Client: The target is a DinB superfamily protein.

Target sequence: MDTIEKASLLRFSELIELLYQASTHPHGFQPFLELPVSEFNLADVALHIHNTTSNAVEAAWIAGPKTDVLIEFVENNLEEGNYIHDYIDNAPPSRFYTLLGDIGRRDSQYLTPRQKLVDKWFDDNQMLDVSSAVISRLENQIAMFSMHRDISAQAFSRDDVLILNELIPPHSTRV

Starting minibinder: MESFFFSPVFYEMFELMIIAFIIFFSGKGKGTLNIFSDDNMSDEDREFQEKVRRVVEELAEEMERRR

Co-folded model of the target and the binder:
């Protein structure tokens, strides 16, 4: 192993140590979420944990240029009315599903009052599309990885989703 | 043409981060919402963020030299 290969292994080892340390810092996962924002043209990105019954968010790590907008979403409990859960919670795990490509925006006449608040938040903040994946299901909780694009970007394409799926481990290997 | 962020190393690193997150479980005790973003970082959290950024950038530069 030459000197350059040893240097790369040392840097990778440092990164692994930082990933281990992430769990001991309140914001520990935050710096890693910053990485995909510009590469995937995202308005925001979140790792979030929510209750399986109510869909209420219990914890979230959020990054991106529209972080304040997404914090408002979480603080107002809008996730409880996010109808994407009707489609994703029982779908095959460990892949991304998109609002525009896979689910489709529901006609307003079929929305509950809470779902209308989600739809209004989406429109008021000029969001265009969302891509979400369930990464794990624990007891009373679901862990999800979610990304928004606003109208300054294009909807997530099929090729975008294939690339995004490389960011998460295959669900079948979680056991 | 592709950036470091599309290399196999980047995807492996991000998968490991997701696995670490899955293993991590923070407090079910209270039900108080916890939101973590740039807006509420302590100085210690900012120092950790800078360390992560530096190591990632150094790794990306080393990977570029190997091409």
């Amino acid at each position: 192993m030459d000197t350059i290969e040893k240097a790369s292994l040392l840097r990778f080892s440092e990164l692994i140590e930082l990933l281990y340390q992430a769990s001991t810092h309140p914001h520990g996962f935050q710096p890693f979420l910053e990485l995909p924002v510009s590469e995937f043209n995202l308005a925001d990105v979140a790792l979030h944990i929510h209750n399986t019954t109510s869909n209420a968010v219990e914890a979230a790590w959020i990054a991106g240029p529209k972080t304040d907008v997404l914090i408002e979403f979480v603080e107002n409990n809008l996730e409880e009315g996010n109808y994407i859960h009707d489609y994703i919670d029982n779908a095959p795990p460990s892949r991304f599903y998109t609002l525009l490509g896979d689910i489709g925006r529901r006609d307003s006449q079929y929305l509950t009052p809470r779902q209308k608040l989600v739809d209004k938040w989406f429109d008021d903040n000029q969001m265009l599309d969302v891509s979400s994946a369930v990464i794990s299901r624990l007891e009373n909780q679901i862990a999800m990885f979610s990304m928004h694009r606003d109208i300054s970007a294009q909807a997530f394409s099929r090729d975008d989703v294939l690339i995004l799926n490389e960011l998460i481990p295959p669900h079948s290997t979680r056991v | 043409m592709e950036s470091f962020f599309f290399s196999p190393v980047f995807y492996e690193m991000f998968e490991l981060m997701i696995i670490a997150f899955i293993i991590f479980f923070s407090g079910k005790g209270k039900g108080t919402l916890n939101i973590f973003s740039d807006d509420n970082m302590s100085d210690e959290d900012r120092e950790f963020q800078e360390k992560v950024r530096r190591v990632v950038e150094e790794l990306a530069e080393e990977m570029e030299r190997r091409r």

Consultant: Every structure here is computed rather than measured, and each outcome reflects how a prediction rates the interface.

Client: What does the change L59F do to the binder?

Consultant: It performs about level with the starting design in silico, so L59 stays. In the binder's second helix, leucine rests against target R11. The larger ring also reaches target F12 and L15, but binder E62 stops packing against R11, which may offset the gain.

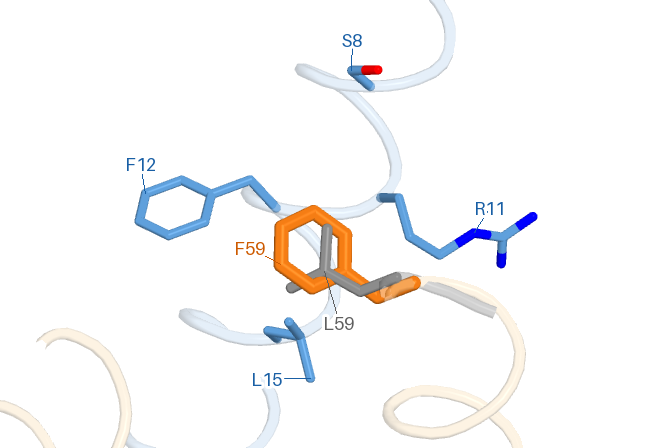
L59F beside target S8, R11, F12 and L15, with the old side chain gray, the new one orange and target residues blue. Only one of the repeated predictions is pictured each time, with dashes for its possible hydrogen bonds; the text follows the consensus of the predictions, so the two can differ.

Client: What about K30Q+F48Y?

Consultant: The pair outperforms the start in silico and becomes the running best. On the second helix, Y48 keeps phenylalanine's packing against target L18, H25, G28 and P31 and adds a hydrogen bond to the L18 backbone. In a loop, K30 has no stable partner and Q30 only grazes target E58. The new bond is a plausible cause, though neither change is tested alone.

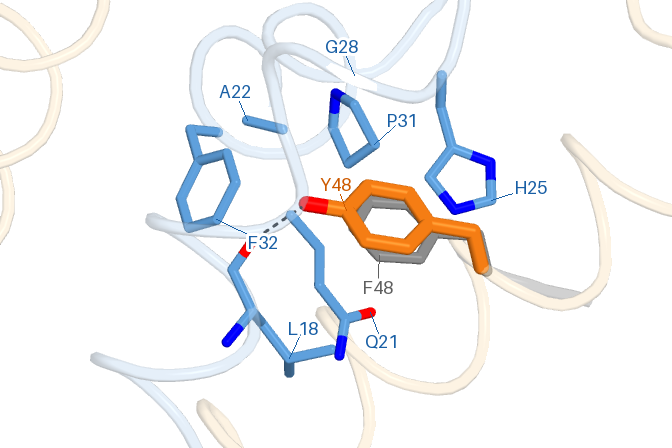
F48Y with target L18, A22, H25 and P31.

Client: And F25Y+F36Y?

Consultant: This step outperforms the running best in silico, and both changes carry forward. On the first helix, F25 lies against target I49, L138 and their neighbors, whereas Y25 meets target F29 and W61. Binder G27 gains a backbone hydrogen bond to target Q141. Y36 preserves the old strand pairing with target A60 and I62. The rearrangement around position 25 may matter more, but the credit is shared.

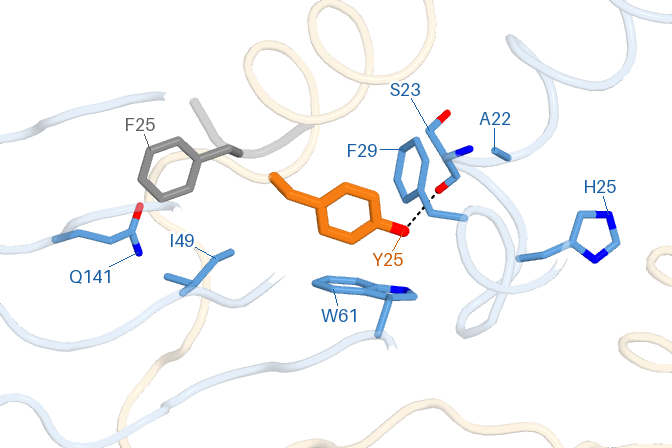
F25Y with target F29, I49, W61 and Q141.

Client: How does A20F+F21L+Y48L fare?

Consultant: It underperforms in silico and is dropped. A20 hardly reaches target F29, while F20 packs against it, L19 and Y20. However, L21 loses phenylalanine's contacts with target I49 and I135, and L48 gives up tyrosine's backbone hydrogen bonds and much of its packing. Removing two well-seated rings probably costs more than the new one offers.

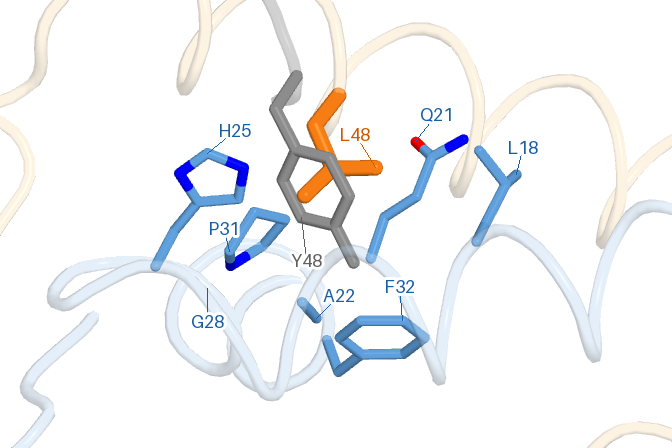
Y48L with target L18, A22, H25 and P31.

Client: What happens with E15Y+F24M+E62D?

Consultant: It underperforms by a wide margin in silico. Y15 adds target P170 to glutamate's contacts with I168 and P169, and M24 meets target S23 as F24 does. The shorter D62 keeps the salt bridge to target R11 but loses the contact with A7 and the hydrogen bond to the S8 backbone. That may contribute, though the contacts hardly explain so large a drop.

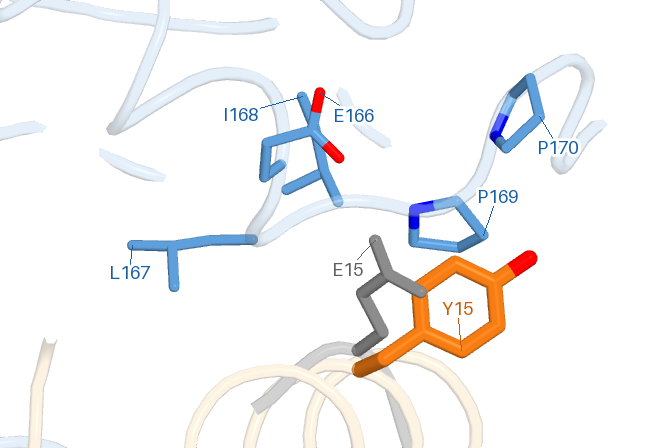
E15Y with target I168, P169 and P170.

Client: What comes of M1L+S37T?

Consultant: The running best stays, because this pair underperforms in silico. Neither residue at position 1 holds a lasting target contact. In a loop, T37 retains serine's backbone hydrogen bond to target H27 and adds packing against T67 and I71. These contacts leave the decline unexplained.

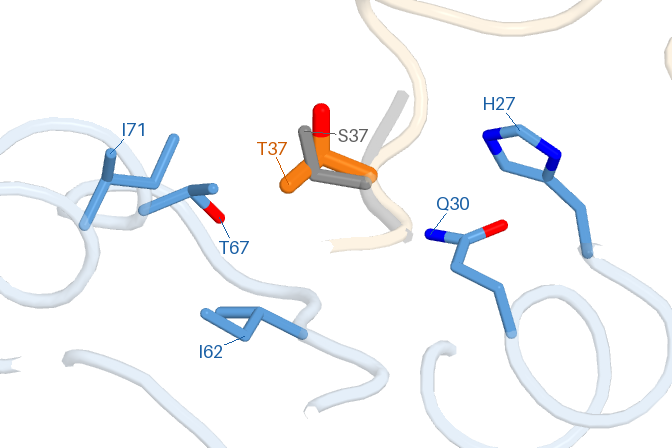
S37T with target H27, T67 and I71.

Client: And F6W+E15R+V56I?

Consultant: Together they outperform the running best in silico and are all kept. In the opening loop, F6 touches only target E39, while W6 also covers L35, P36 and L167. Replacing glutamate with arginine on the first helix creates a salt bridge to target E166. I56 keeps valine's contact with target L15 but loses L35. Broader packing and a better charge match could both help.

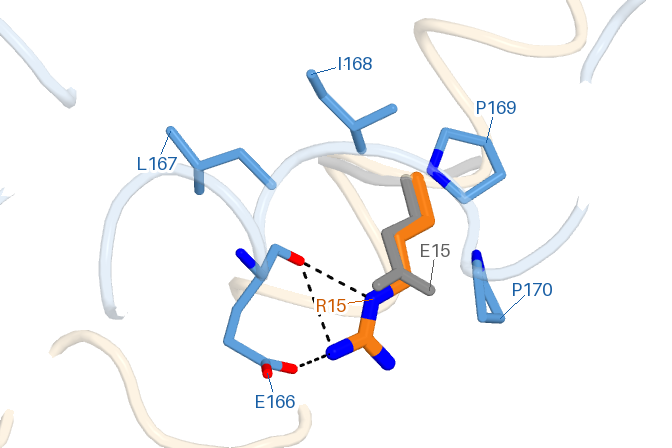
E15R with target E166 and P169.

Client: What does F10I+L33I do?

Consultant: In silico it underperforms heavily. Position 10 only skims target L35 with either side chain. Loop residue L33 nestles against target V57, E58 and V74, which I33 scarcely reaches. Isoleucine branches closer to the backbone and may fit here poorly, though its effect is not isolated.

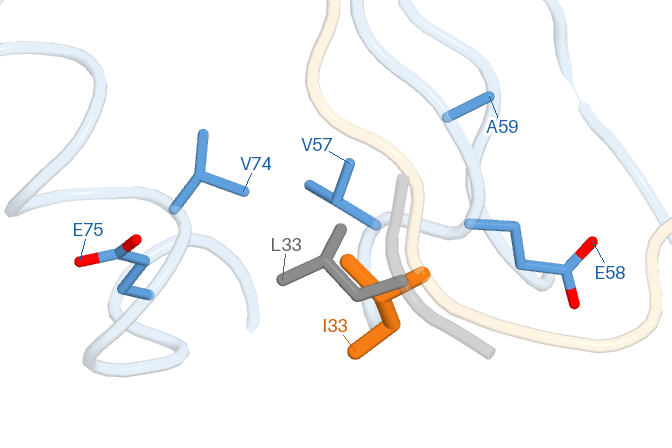
L33I with target V57, E58 and V74.

Client: How about S3N+R66L?

Consultant: It makes no clear difference in silico and is not kept. N3 loses serine's faint contact with target E39, and L66 lies against target I4 and E5 just as arginine does. Both ends of the binder seem fairly tolerant.

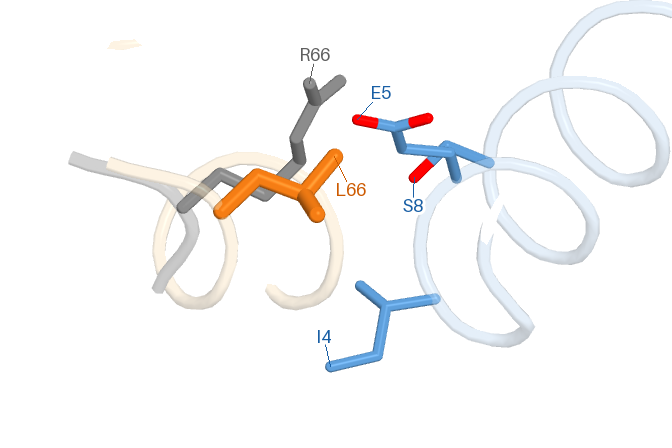
R66L with target I4, E5 and S8.

Client: What about K28Y+Y48H?

Consultant: This step underperforms the running best in silico. Y28 keeps lysine's backbone hydrogen bond to target Q141 and adds packing against A59 and W61. H48 still bonds to the target L18 backbone, but loses the bond to A22 and packing against Q21, H25, G28 and P31. As with leucine, a smaller residue seems to underfill this site, although both come with other changes.

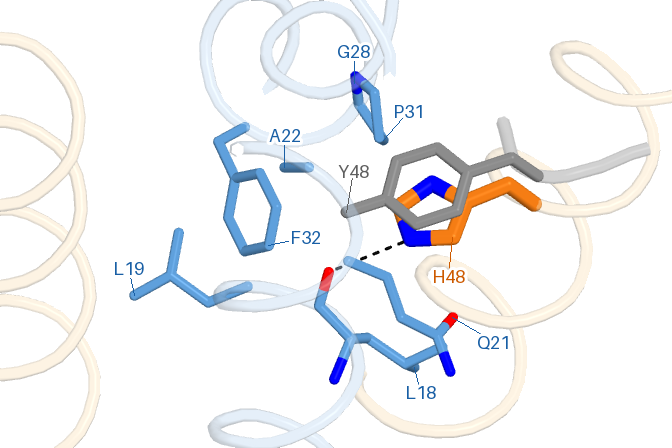
Y48H with target L18, A22, G28 and P31.

Client: And F14I by itself?

Consultant: It outperforms in silico, giving a new running best. On the first helix, isoleucine keeps the ring's contacts with target P36, F145 and L167 and adds L35. Binder Y11 and M17 also gain target F40 and L33, respectively, so the smaller side chain may let the helix settle better. Binder R15 loses its salt bridge to target E166, suggesting that this bridge is dispensable.

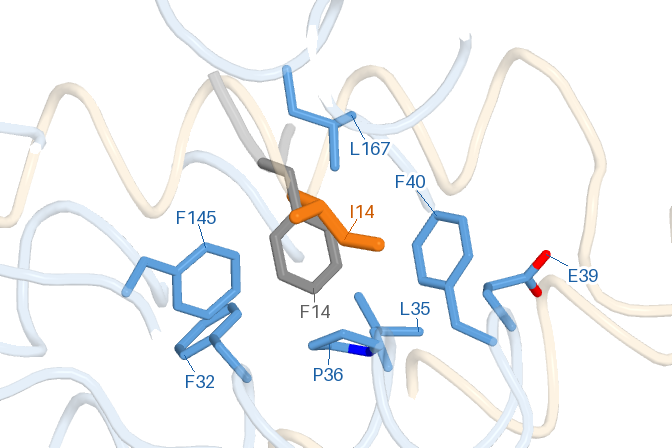
F14I with target L35, P36, F145 and L167.

Client: What does M41E do?

Consultant: The change underperforms in silico. From the loop before the second helix, methionine packs against target H27 and Q30, whereas glutamate only brushes H27. Binder Y48 also loses target P31 and F32. A flexible, nonpolar side chain seems to cover this surface better than a charged one.

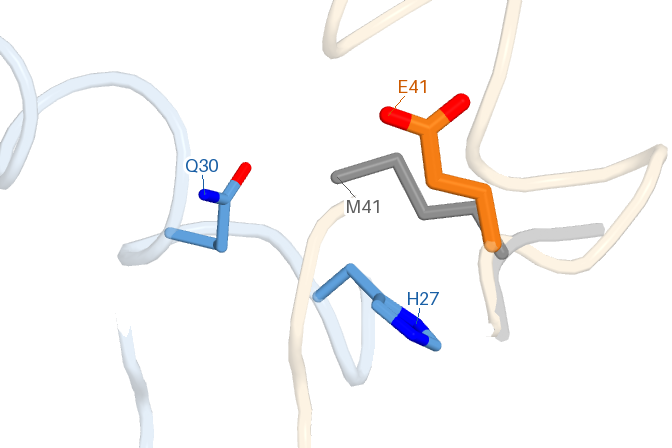
M41E with target H27 and Q30.

Client: How does M1L+S26I fare?

Consultant: It greatly underperforms in silico. Position 1 again has no stable partner. Just past the first helix, I26 trades serine's hydrogen bond to target S136 for packing against I49 and L138. Binder M13 loses target F32 and L35, and binder M17 loses target F145. The added bulk may displace the helix, but M1L could share the blame.

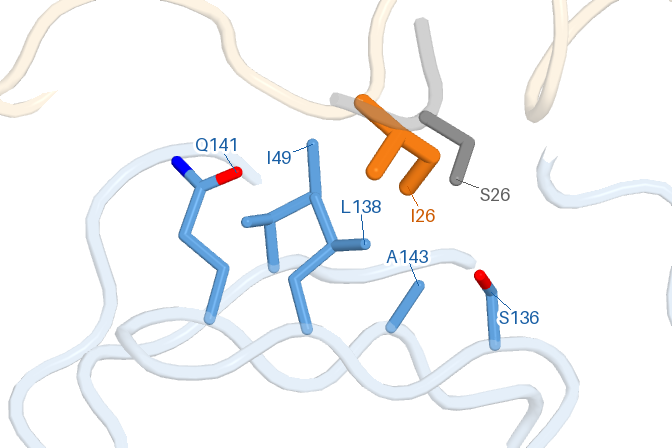
S26I with target I49, S136 and L138.

Client: And S37T alone?

Consultant: It roughly matches the running best in silico, so serine stays. Threonine's extra methyl firms up slight contacts with target T67 and I71, while binder I14 loses target F145. This casts suspicion on M1L for the earlier decline with M1L+S37T, although the surrounding design now differs.

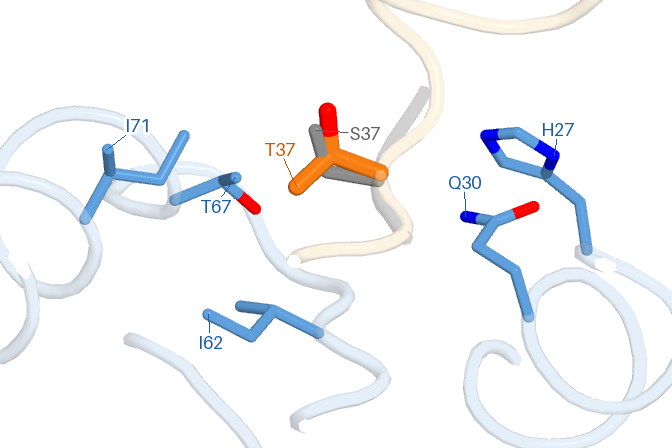
S37T with target H27, T67 and I71.

Client: What about F10A+I22T?

Consultant: The result is about even in silico, and neither change is kept. A10 retains target E39 but loses L35, which binder W6 picks up, perhaps compensating. T22 keeps isoleucine's contact with target S136 but not I135. Binder S26 also loses its hydrogen bond to target S136, so that loss alone seems unlikely to explain the drop with M1L+S26I.

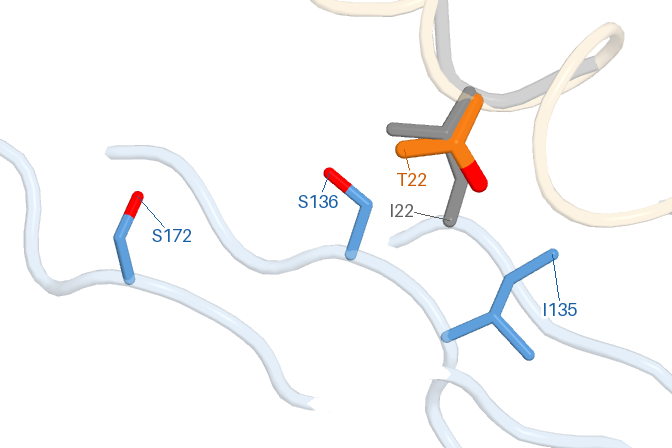
I22T with target I135 and S136.

Client: And I18L+L33Q+V55L?

Consultant: The combination underperforms in silico. Binder L18 exchanges target I135 for L47, and L55 exchanges target R11 for E14. Q33 forms hydrogen bonds to target N77 and the V57 backbone, but gives up leucine's packing against V57 and E58. Both replacements for binder L33 weaken that packing, which may matter, though neither is tested alone.

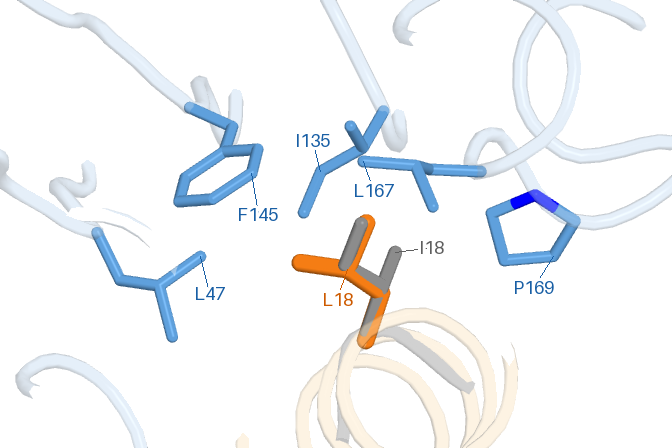
I18L with target L47, I135, F145 and L167.

Client: Which design is best overall?

Consultant: The one carrying F6W+F14I+E15R+F25Y+K30Q+F36Y+F48Y+V56I. It far outperforms the start in silico, and its interface is predicted with confidence.

Final sequence: MESFFWSPVFYEMIRLMIIAFIIFYSGKGQGTLNIYSDDNMSDEDREYQEKVRRVIEELAEEMERRR

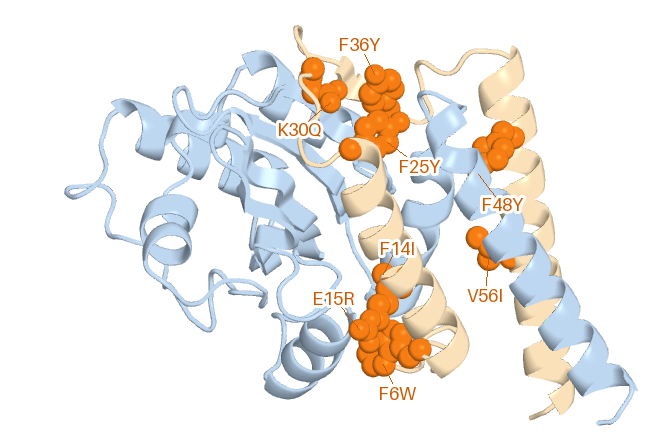
The final complex, with the target pale blue, the binder pale orange and side chains that differ from the start as orange spheres.

Client: So what does this target want from a binder?

Consultant: The predictions favor a first helix with well-fitted hydrophobic side chains. Binder M13, I14, M17, I18 and F21 cover a surface that includes target F29, F32, L35, L47, F145 and L167. Fit seems to count more than size, since isoleucine beats phenylalanine at 14, the only gain traced to a single change. Tryptophan at 6, arginine at 15 and tyrosine at 25 are favored only as parts of combinations.

In the binder's middle, the predictions favor leucine at 33, a strand through N34 and Y36 that pairs with the target's backbone, and methionine over glutamate at 41. On the second helix, they favor tyrosine at 48, which both packs and hydrogen-bonds, nonpolar residues at 52, 55 and 56 beside target L15 and L18, and glutamates at 58 and 62 facing target R11.

They argue against an acidic residue at binder position 41 and, less directly, against bulk at 26, replacing L33, or shrinking F21, Y48 or E62. Extra contact alone, as at 37 or 59, brings no predicted gain.